# Shaping a minibinder against cytochrome c

The target is cytochrome c from Pseudomonadota.

Target sequence: MAKNDQMTINSRAKLQADRPKIVAQGKDIYLRDCASCHGASLAGQEDWKIRNPEGLLPAPPHDDSGHTWHHPDQMLFDMTKYGVQKFAGADYESTMPAYGDTLSDAEIIAVLSYIKSRWPDNIKKRHDGLNKQYERVSP

Starting binder sequence: MTEEEAKKILKKAFELTEEEYDELMSIPEFKSLSPDYRVMLFFTLKVLKIETPEEFYEMMKENPGILSKDYLPF

Structure prediction before any mutation:
Amino acid sequence: MAKNDQMTINSRAKLQADRPKIVAQGKDIYLRDCASCHGASLAGQEDWKIRNPEGLLPAPPHDDSGHTWHHPDQMLFDMTKYGVQKFAGADYESTMPAYGDTLSDAEIIAVLSYIKSRWPDNIKKRHDGLNKQYERVSP
Amino acid sequence: MTEEEAKKILKKAFELTEEEYDELMSIPEFKSLSPDYRVMLFFTLKVLKIETPEEFYEMMKENPGILSKDYLPF
């Protein structure tokens, strides 16, 4: 059972970066809720790997220069919905909010689908392969 | 996810023996990660074409920050 107990009965999250209506919805959500920190060009903030004087990381890129494409669809969904603390621990300091109370599941899929749609084709193909590997070993 | 679920995923996805898994879990920084984080880390490693325990150990030696909780969150 690859997922925690709250995921055992739900449909697996799947990004739909090739669906124009979903991508368009996702772009609107991205510009509204994400771009102020991650940038309209998905490039993130300067020196994003270095904690600032307050001890917080700047927003990372969501383009192919960042780490977003390293994660299977389900993990991107879980981090967005439940917060990075689901993975890094409850005491992990981050300014990235959990969106589960703000965005529906469909809206989270849409914004992540938009992000993926902006990746170069070779990166999208590598990410698709990653998802297939994850699906083979997760329930 | 549970510790048992993460162990099964890691062993299946990376073809680890019980001994290889136990060796990974003997690393304090790795053991301190949540089960969800360990799975996320290893899929990151796989997409970066780090597919064997030996490759992982070499990467850790050259990049100790790979086990930092700051590495994976987006």
């Amino acid at each position: 059972m690859a997922k925690n107990d709250q995921m055992t009965i739900n449909s697996r999250a799947k990004l739909q970066a090739d669906r124009p209506k979903i991508v368009a919805q996702g772009k609107d959500i991205y510009l509204r809720d994400c771009a102020s920190c991650h940038g309209a060009s998905l490039a993130g903030q300067e020196d994003w790997k270095i904690r600032n004087p307050e001890g917080l990381l700047p927003a990372p890129p969501h383009d192919d220069s960042g780490h977003t494409w390293h994660h299977p669809d389900q993990m991107l969904f879980d981090m967005t919905k439940y917060g990075v603390q689901k993975f890094a621990g409850a005491d992990y300091e981050s300014t990235m909010p959990a969106y589960g109370d703000t965005l529906s599941d469909a809206e989270i899929i849409a914004v992540l689908s938009y992000i993926k749609s902006r990746w170069p084709d070779n990166i999208k193909k590598r990410h698709d392969g990653l998802n297939k590997q994850y699906e083979r070993v997760s329930p | 996810m549970t510790e048992e679920e993460a162990k099964k995923i890691l062993k299946k996805a990376f073809e680890l023996t019980e001994e290889e898994y136990d060796e990974l879990m003997s690393i304090p920084e790795f053991k301190s990660l949540s089960p969800d984080y360990r799975v996320m880390l290893f899929f990151t490693l796989k997409v970066l074409k780090i597919e064997t325990p030996e490759e992982f150990y070499e990467m850790m030696k050259e990049n100790p920050g790979i086990l930092s909780k700051d590495y994976l969150p987006f």

Every structure and every change in binding described here is a computed prediction, not a measurement.

## Helix 1 and the ends of helix 4

The first trial makes one swap in the binder, K12Y, and the predicted outcome for binding is a decline. K12, on helix 1, lies against the target's V137 and hydrogen-bonds to the backbone of its R136. Tyrosine keeps the V137 contact but gives up the hydrogen bond, and the neighbouring binder residue A13 comes away from V137. The ring seems to add bulk without finding new surface. The starting design remains the baseline.

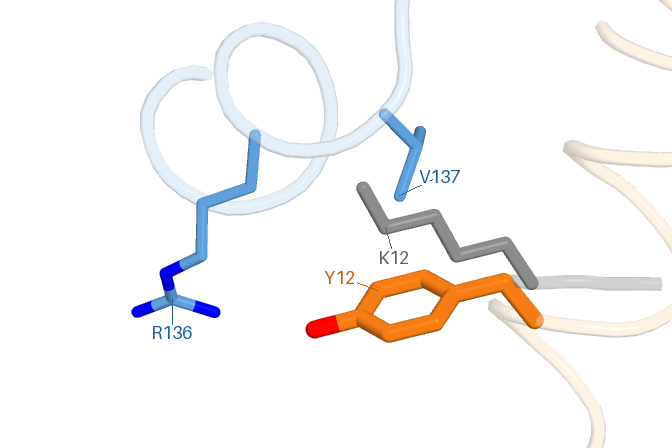
K12Y beside target R136 and V137, with the old side chain in gray, the new one in orange and target residues in blue. Only one of the repeated predictions is pictured each time, with dashes for its possible hydrogen bonds; the description keeps to bonds found in a majority of the models.

Introduced into the baseline, V47A produces a predicted gain in binding. V47, late in helix 4, touches the target's W69, H70 and L130, while its backbone hydrogen-bonds to target R126. Alanine keeps all of this except W69, and the binder's K49 now sits near R126, a like charge. Neither change obviously explains a gain, though alanine favors helices and may fit a tight spot more easily than branched valine. V47A is carried forward.

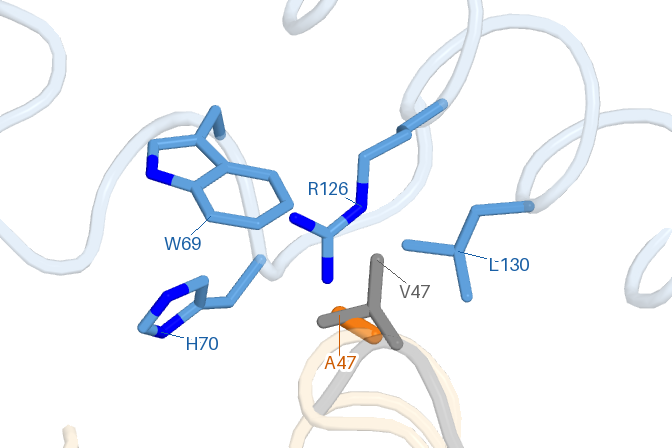
V47A among target W69, H70, R126 and L130.

With Y37V, the prediction is a severe impairment. Y37, early in helix 4, rests on the target's F87, and valine still reaches that ring. Next door, however, the binder's D36 loses its salt bridge to target K86. A short, branched side chain may seat this end of the helix differently, at the expense of the charge pair. Y37 stays.

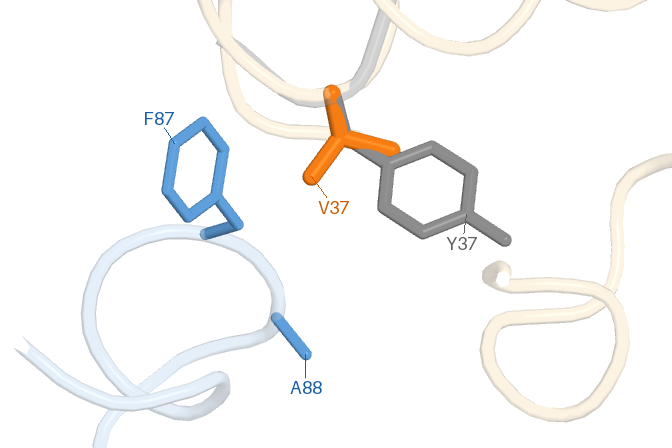
Y37V beside target F87 and A88.

The short version for K12W: much worse predicted binding. Tryptophan touches the target's Q133 as well as V137, but the hydrogen bond to the R136 backbone goes, and the binder's I9 leaves target S138. Both aromatics have now cost that bond, which suggests that a slender, flexible donor suits this spot better. The baseline keeps K12.

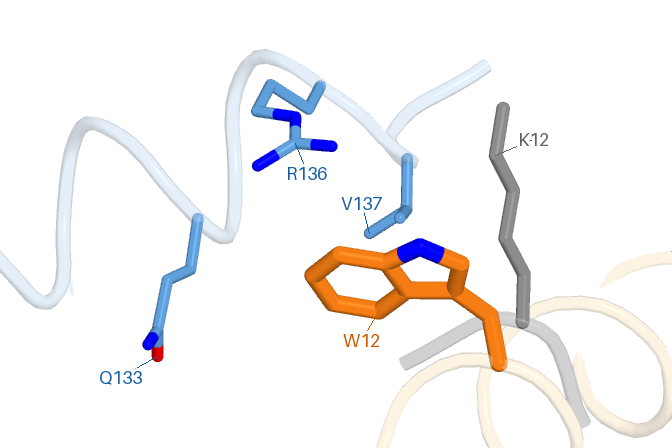
K12W with target Q133, R136 and V137.

Applied to the baseline, K49R is predicted to favor binding. This residue sits in the loop after helix 4, and both lysine and arginine put a positive charge close to the target's R126. Arginine spreads its charge more widely and can stack against another arginine, so it may be the easier neighbour, but the contacts themselves don't explain the gain. K49R joins V47A in the baseline.

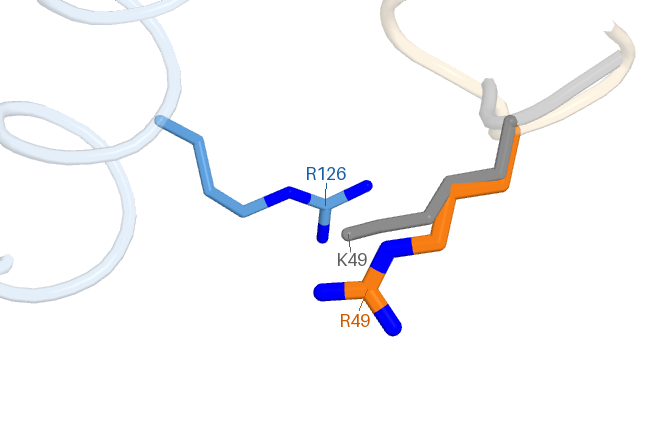
K49R next to target R126.

## The contact face of helix 4

The next swap is M40Q, and the modelled result is a steep decline in binding. M40 lies among the target's H71, M75, M79 and F87, and glutamine reaches the very same residues. The difference is therefore probably chemical. An amide gives up favorable contact with water when buried, and a patch made mostly of methionine and phenylalanine offers little in return. M40 is retained.

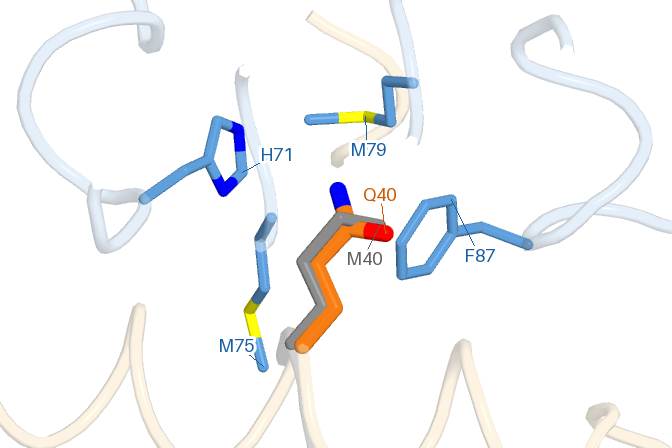
M40Q among target H71, M75, M79 and F87.

Putting A47G into the baseline produces a large predicted loss in binding. In the current baseline, alanine touches the target's W69 as well as H70 and L130. Glycine loses all of that packing and keeps only the backbone hydrogen bond to R126. New contacts from binder T44 to target H71, including a hydrogen bond, and from binder L72 to target Y92 do not compensate. The site appears to want a small side chain rather than none, and glycine may also loosen the helix. Alanine stays.

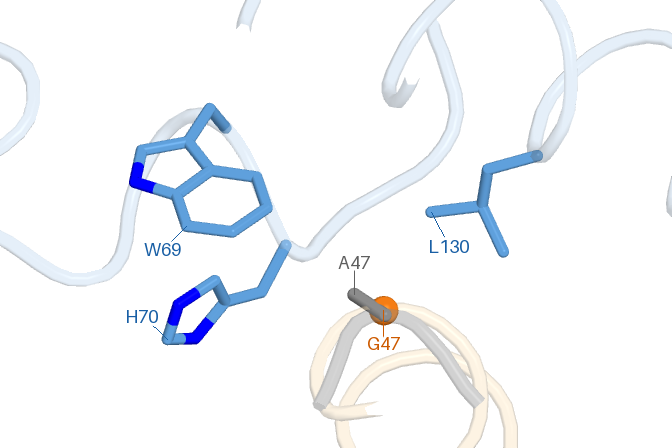
A47G with target W69, H70 and L130.

## The termini and loops

For M1Y, the forecast is a strong impairment of binding. The binder's first residue only grazes the target's Y134, whereas tyrosine hydrogen-bonds to it. Meanwhile, binder I9 loses touch with target S138. A bond at a mobile chain end may be worth little, but these contacts don't account for so large a drop. The swap is dropped.

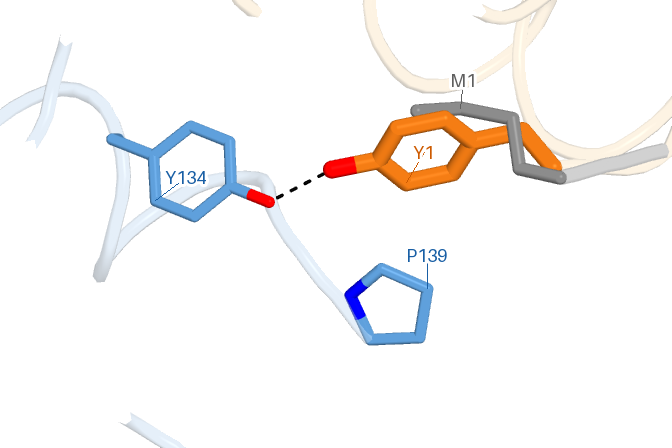
M1Y near target Y134 and P139.

In brief, R49F/D70N/L72I gives much worse predicted binding. F49 lies against the target's R126, removing the like-charge pairing, and I72 reaches target Y92, where leucine had only brushed H67 and H71. D70 had a salt bridge to target R51, a hydrogen bond to Y92 and contact with L57; asparagine makes just a hydrogen bond to R51. The binder's K69 and P73 gain backbone hydrogen bonds to target R51 and H71, respectively. Losing the aspartate's network is a plausible cost, but the trial cannot separate the swaps, and none is kept.

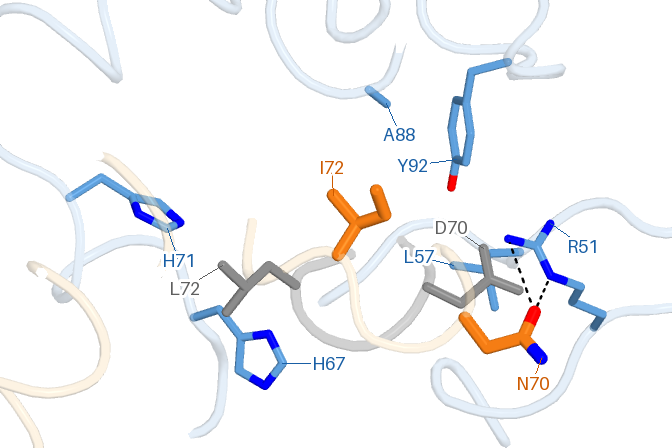
D70N and L72I with target R51, L57, H67, H71, A88 and Y92.

## Helix 4 against the target's C-terminal helix

On the baseline, F43H strongly disfavors binding in the prediction. F43, in the middle of helix 4, spans the target's P72, L130, Q133, Y134 and V137. Histidine holds P72 and Y134 and picks up M75, but lets go of the rest. Binder I9 also leaves target S138, and binder F74 trades target V84 for T68. The smaller, more polar ring probably covers this largely hydrophobic surface poorly, and F43 stays.

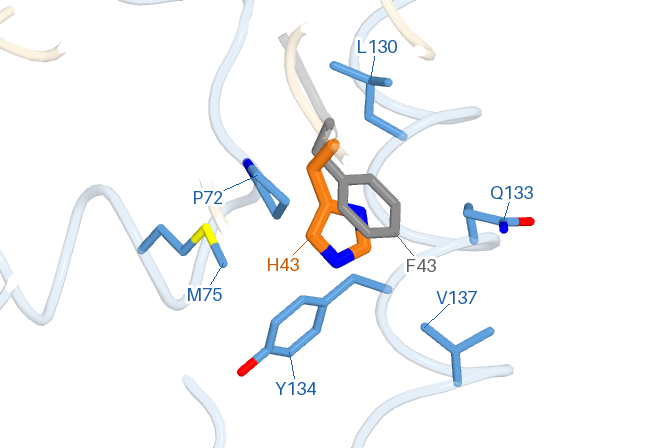
F43H among target P72, M75, L130, Q133, Y134 and V137.

Another trial at this position, F43W, ends in a sharp predicted decline. Tryptophan keeps every partner of phenylalanine and adds the target's M75, yet binder I9 parts from target S138 and binder K46 from target Q133. The bigger ring may wedge its neighbours away. Taken with histidine, this suggests a site matched to phenylalanine in both size and polarity. The baseline is unchanged.

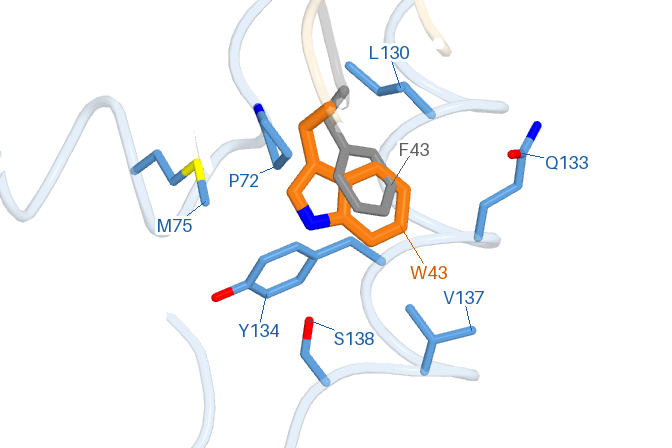
F43W among target P72, M75, L130, Q133, Y134, V137 and S138.

Introduced into the baseline, K46E produces a computed loss in binding. K46, a turn beyond F43, lies along the target's Q133. Glutamate moves onto target L130, which F43 no longer touches, while binder P73 gains target H71. Exchanging an aromatic ring for an acidic side chain beside a leucine looks like a poor trade. The swap is not kept.

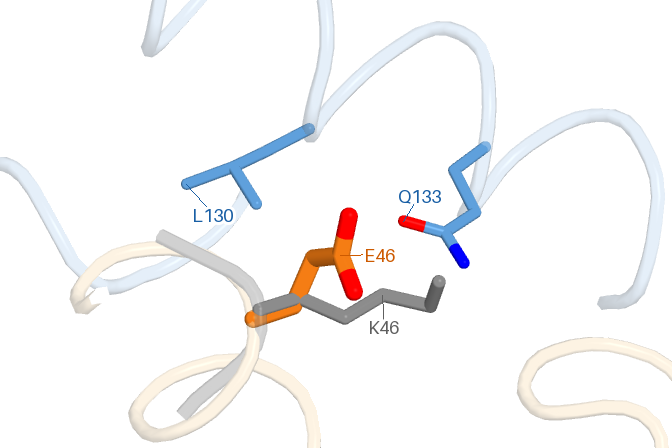
K46E beside target L130 and Q133.

## Along helix 4 and its flanks

D36Q/F43Y/Y71R on this target: a major predicted impairment. Q36 replaces the salt bridge to the target's K86 with a hydrogen bond to its backbone. Y43 hydrogen-bonds to target Q133 but loses V137. In the binder's tail, Y71 had both packing and a backbone hydrogen bond with target H67, whereas arginine finds no lasting partner. Binder A47 also loses target L130, which K46 now touches. Any of the swaps could be responsible, and all are discarded.

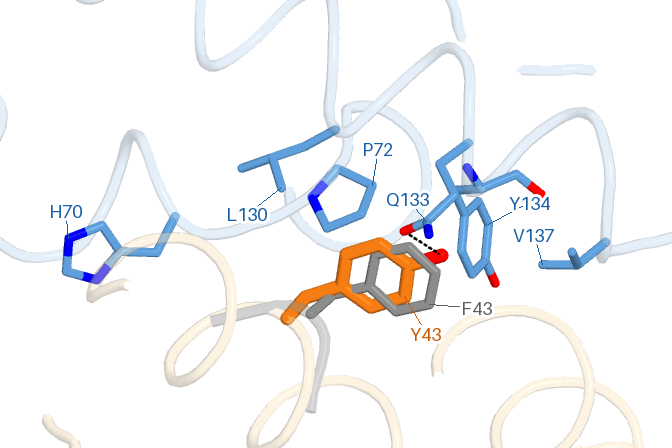
F43Y with target H70, P72, L130, Q133, Y134 and V137.

The short version for A47R: binding is expected to be far weaker. Arginine still touches the target's W69 and H70, but loses L130 and the backbone hydrogen bond to R126, and brings its own positive charge close to that residue. The binder's T44 and L48 both lift off target H70, and K46 leaves target Q133. Crowding and repulsion probably both contribute. Alanine stays, having outdone valine, glycine and arginine.

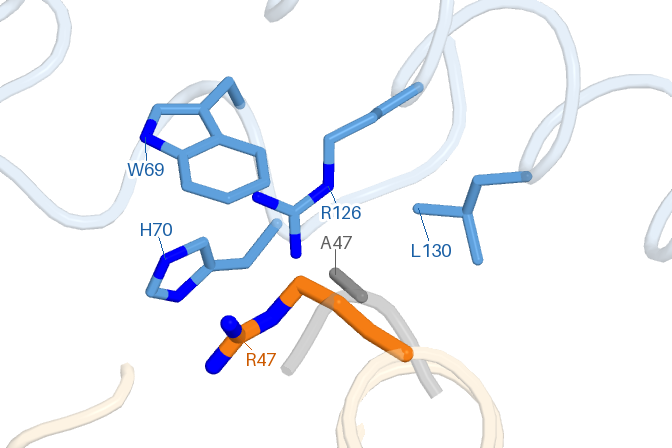
A47R among target W69, H70, R126 and L130.

Applied to the baseline, D36F is predicted to disfavor binding. At the start of helix 4, the ring keeps the target's F87 and reaches M75, D78 and M79, but forfeits the salt bridge to K86. Other packing suffers too: the binder's M40, F43 and F74 lose target F87, L130 and V84, respectively. The new hydrophobic contact seems not to repay the lost charge pair and the disturbance around it. D36 remains.

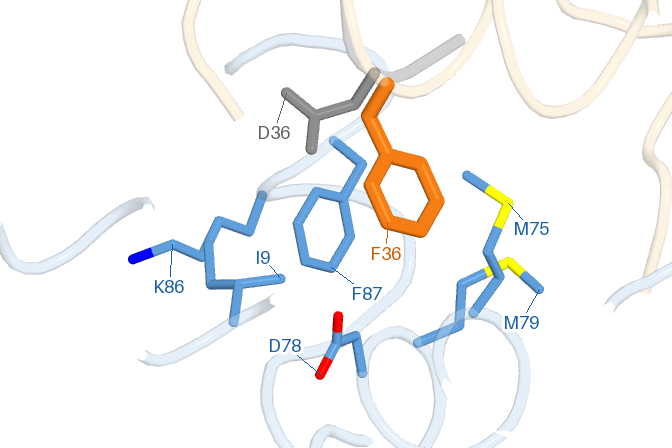
D36F with the target's I9, M75, D78, M79, K86 and F87.

The binder next receives K12I/A13V/K46E, and the computed outcome is a large decline. On helix 1, I12 and V13 both stay on the target's V137, and V13 adds Q133. E46 touches target L130 and hydrogen-bonds to Q133. Binder F43 gains target M75 but loses Q133 and V137, and binder I9 loses target S138, so the new side chains may be displacing established packing. K46E was unfavorable alone, but its share here is unknown. None is carried forward.

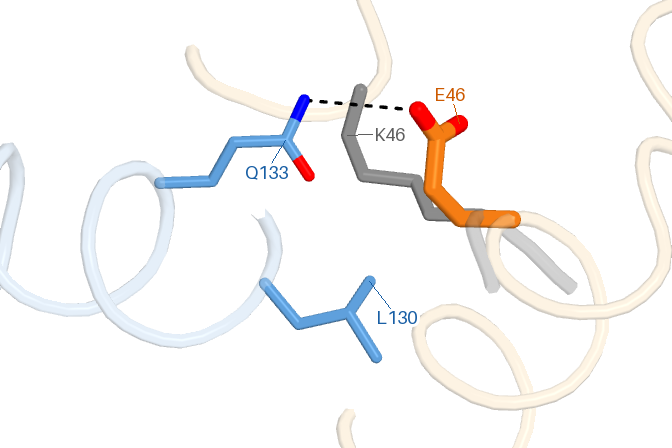
K46E, from K12I/A13V/K46E, beside target L130 and Q133.

Brought into the baseline, K8E/K46I/L72F produces a predicted gain in binding. Position 8, on helix 1, has no stable target contact as either lysine or glutamate. I46 settles on the target's L130 in place of Q133, much as glutamate did, but with a hydrophobic side chain that should suit leucine better. In the tail, F72 rests against target H67, which leucine only skimmed, and binder F43 adds target M75 without giving up a partner. Better nonpolar packing is a reasonable reading, though no single swap can take the credit. All three are kept.

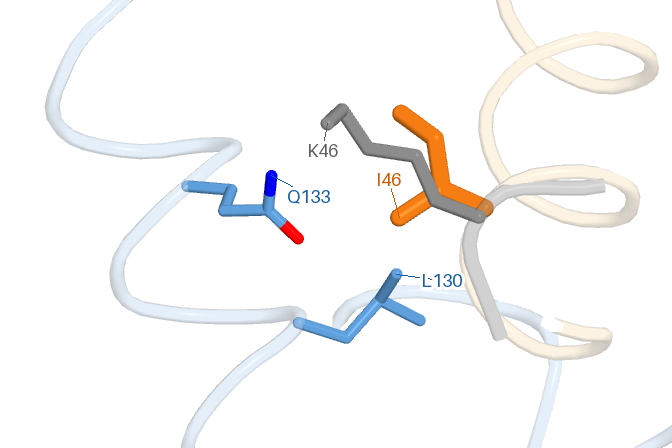
K46I beside target L130 and Q133.

## The whole interface

The best design carries K8E/K46I/V47A/K49R/L72F. It is predicted to bind far better than the starting design, and its interface is modelled with confidence.

Final binder sequence: MTEEEAKEILKKAFELTEEEYDELMSIPEFKSLSPDYRVMLFFTLIALRIETPEEFYEMMKENPGILSKDYFPF

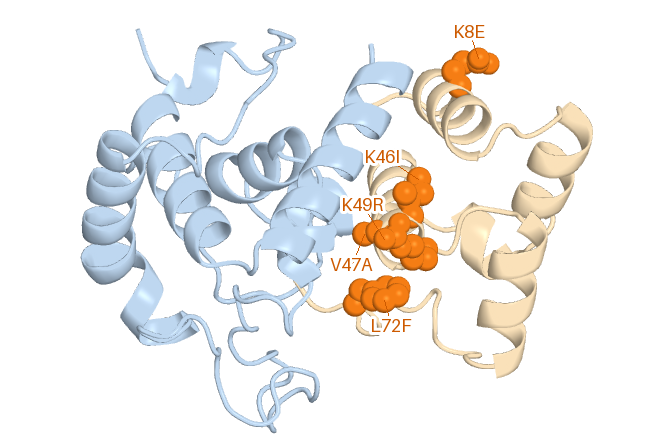
The final complex, with the target in pale blue, the binder in pale orange and the side chains that differ from the start as orange spheres.

The predictions favor a binder built around a closely fitted, mostly hydrophobic face on helix 4. That means methionine at 40 against the target's M75, M79 and F87, phenylalanine at 43 between target P72 and the helix running from L130 to V137, and a small alanine at 47 against target H70 and L130. At the start of the helix, they favor aspartate at 36, paired with target K86, and tyrosine at 37 on target F87. Just past its other end, they prefer arginine to lysine at 49.

On the flanks, the models favor keeping lysine at 12. Isoleucine at 46, aspartate at 70 opposite target R51, and aromatics at 71 and 72 also belong to the preferred design, though their support comes from combined swaps.

The predictions argue against polar replacements at 40 and 43, a larger ring at 43, glycine or a bulky cation at 47, glutamate at 46, aromatics at 1 and 12, and changes that break the salt bridge to target K86. Several unfavorable swaps make new contacts, so the models seem to reward added packing mainly when the existing anchors stay seated.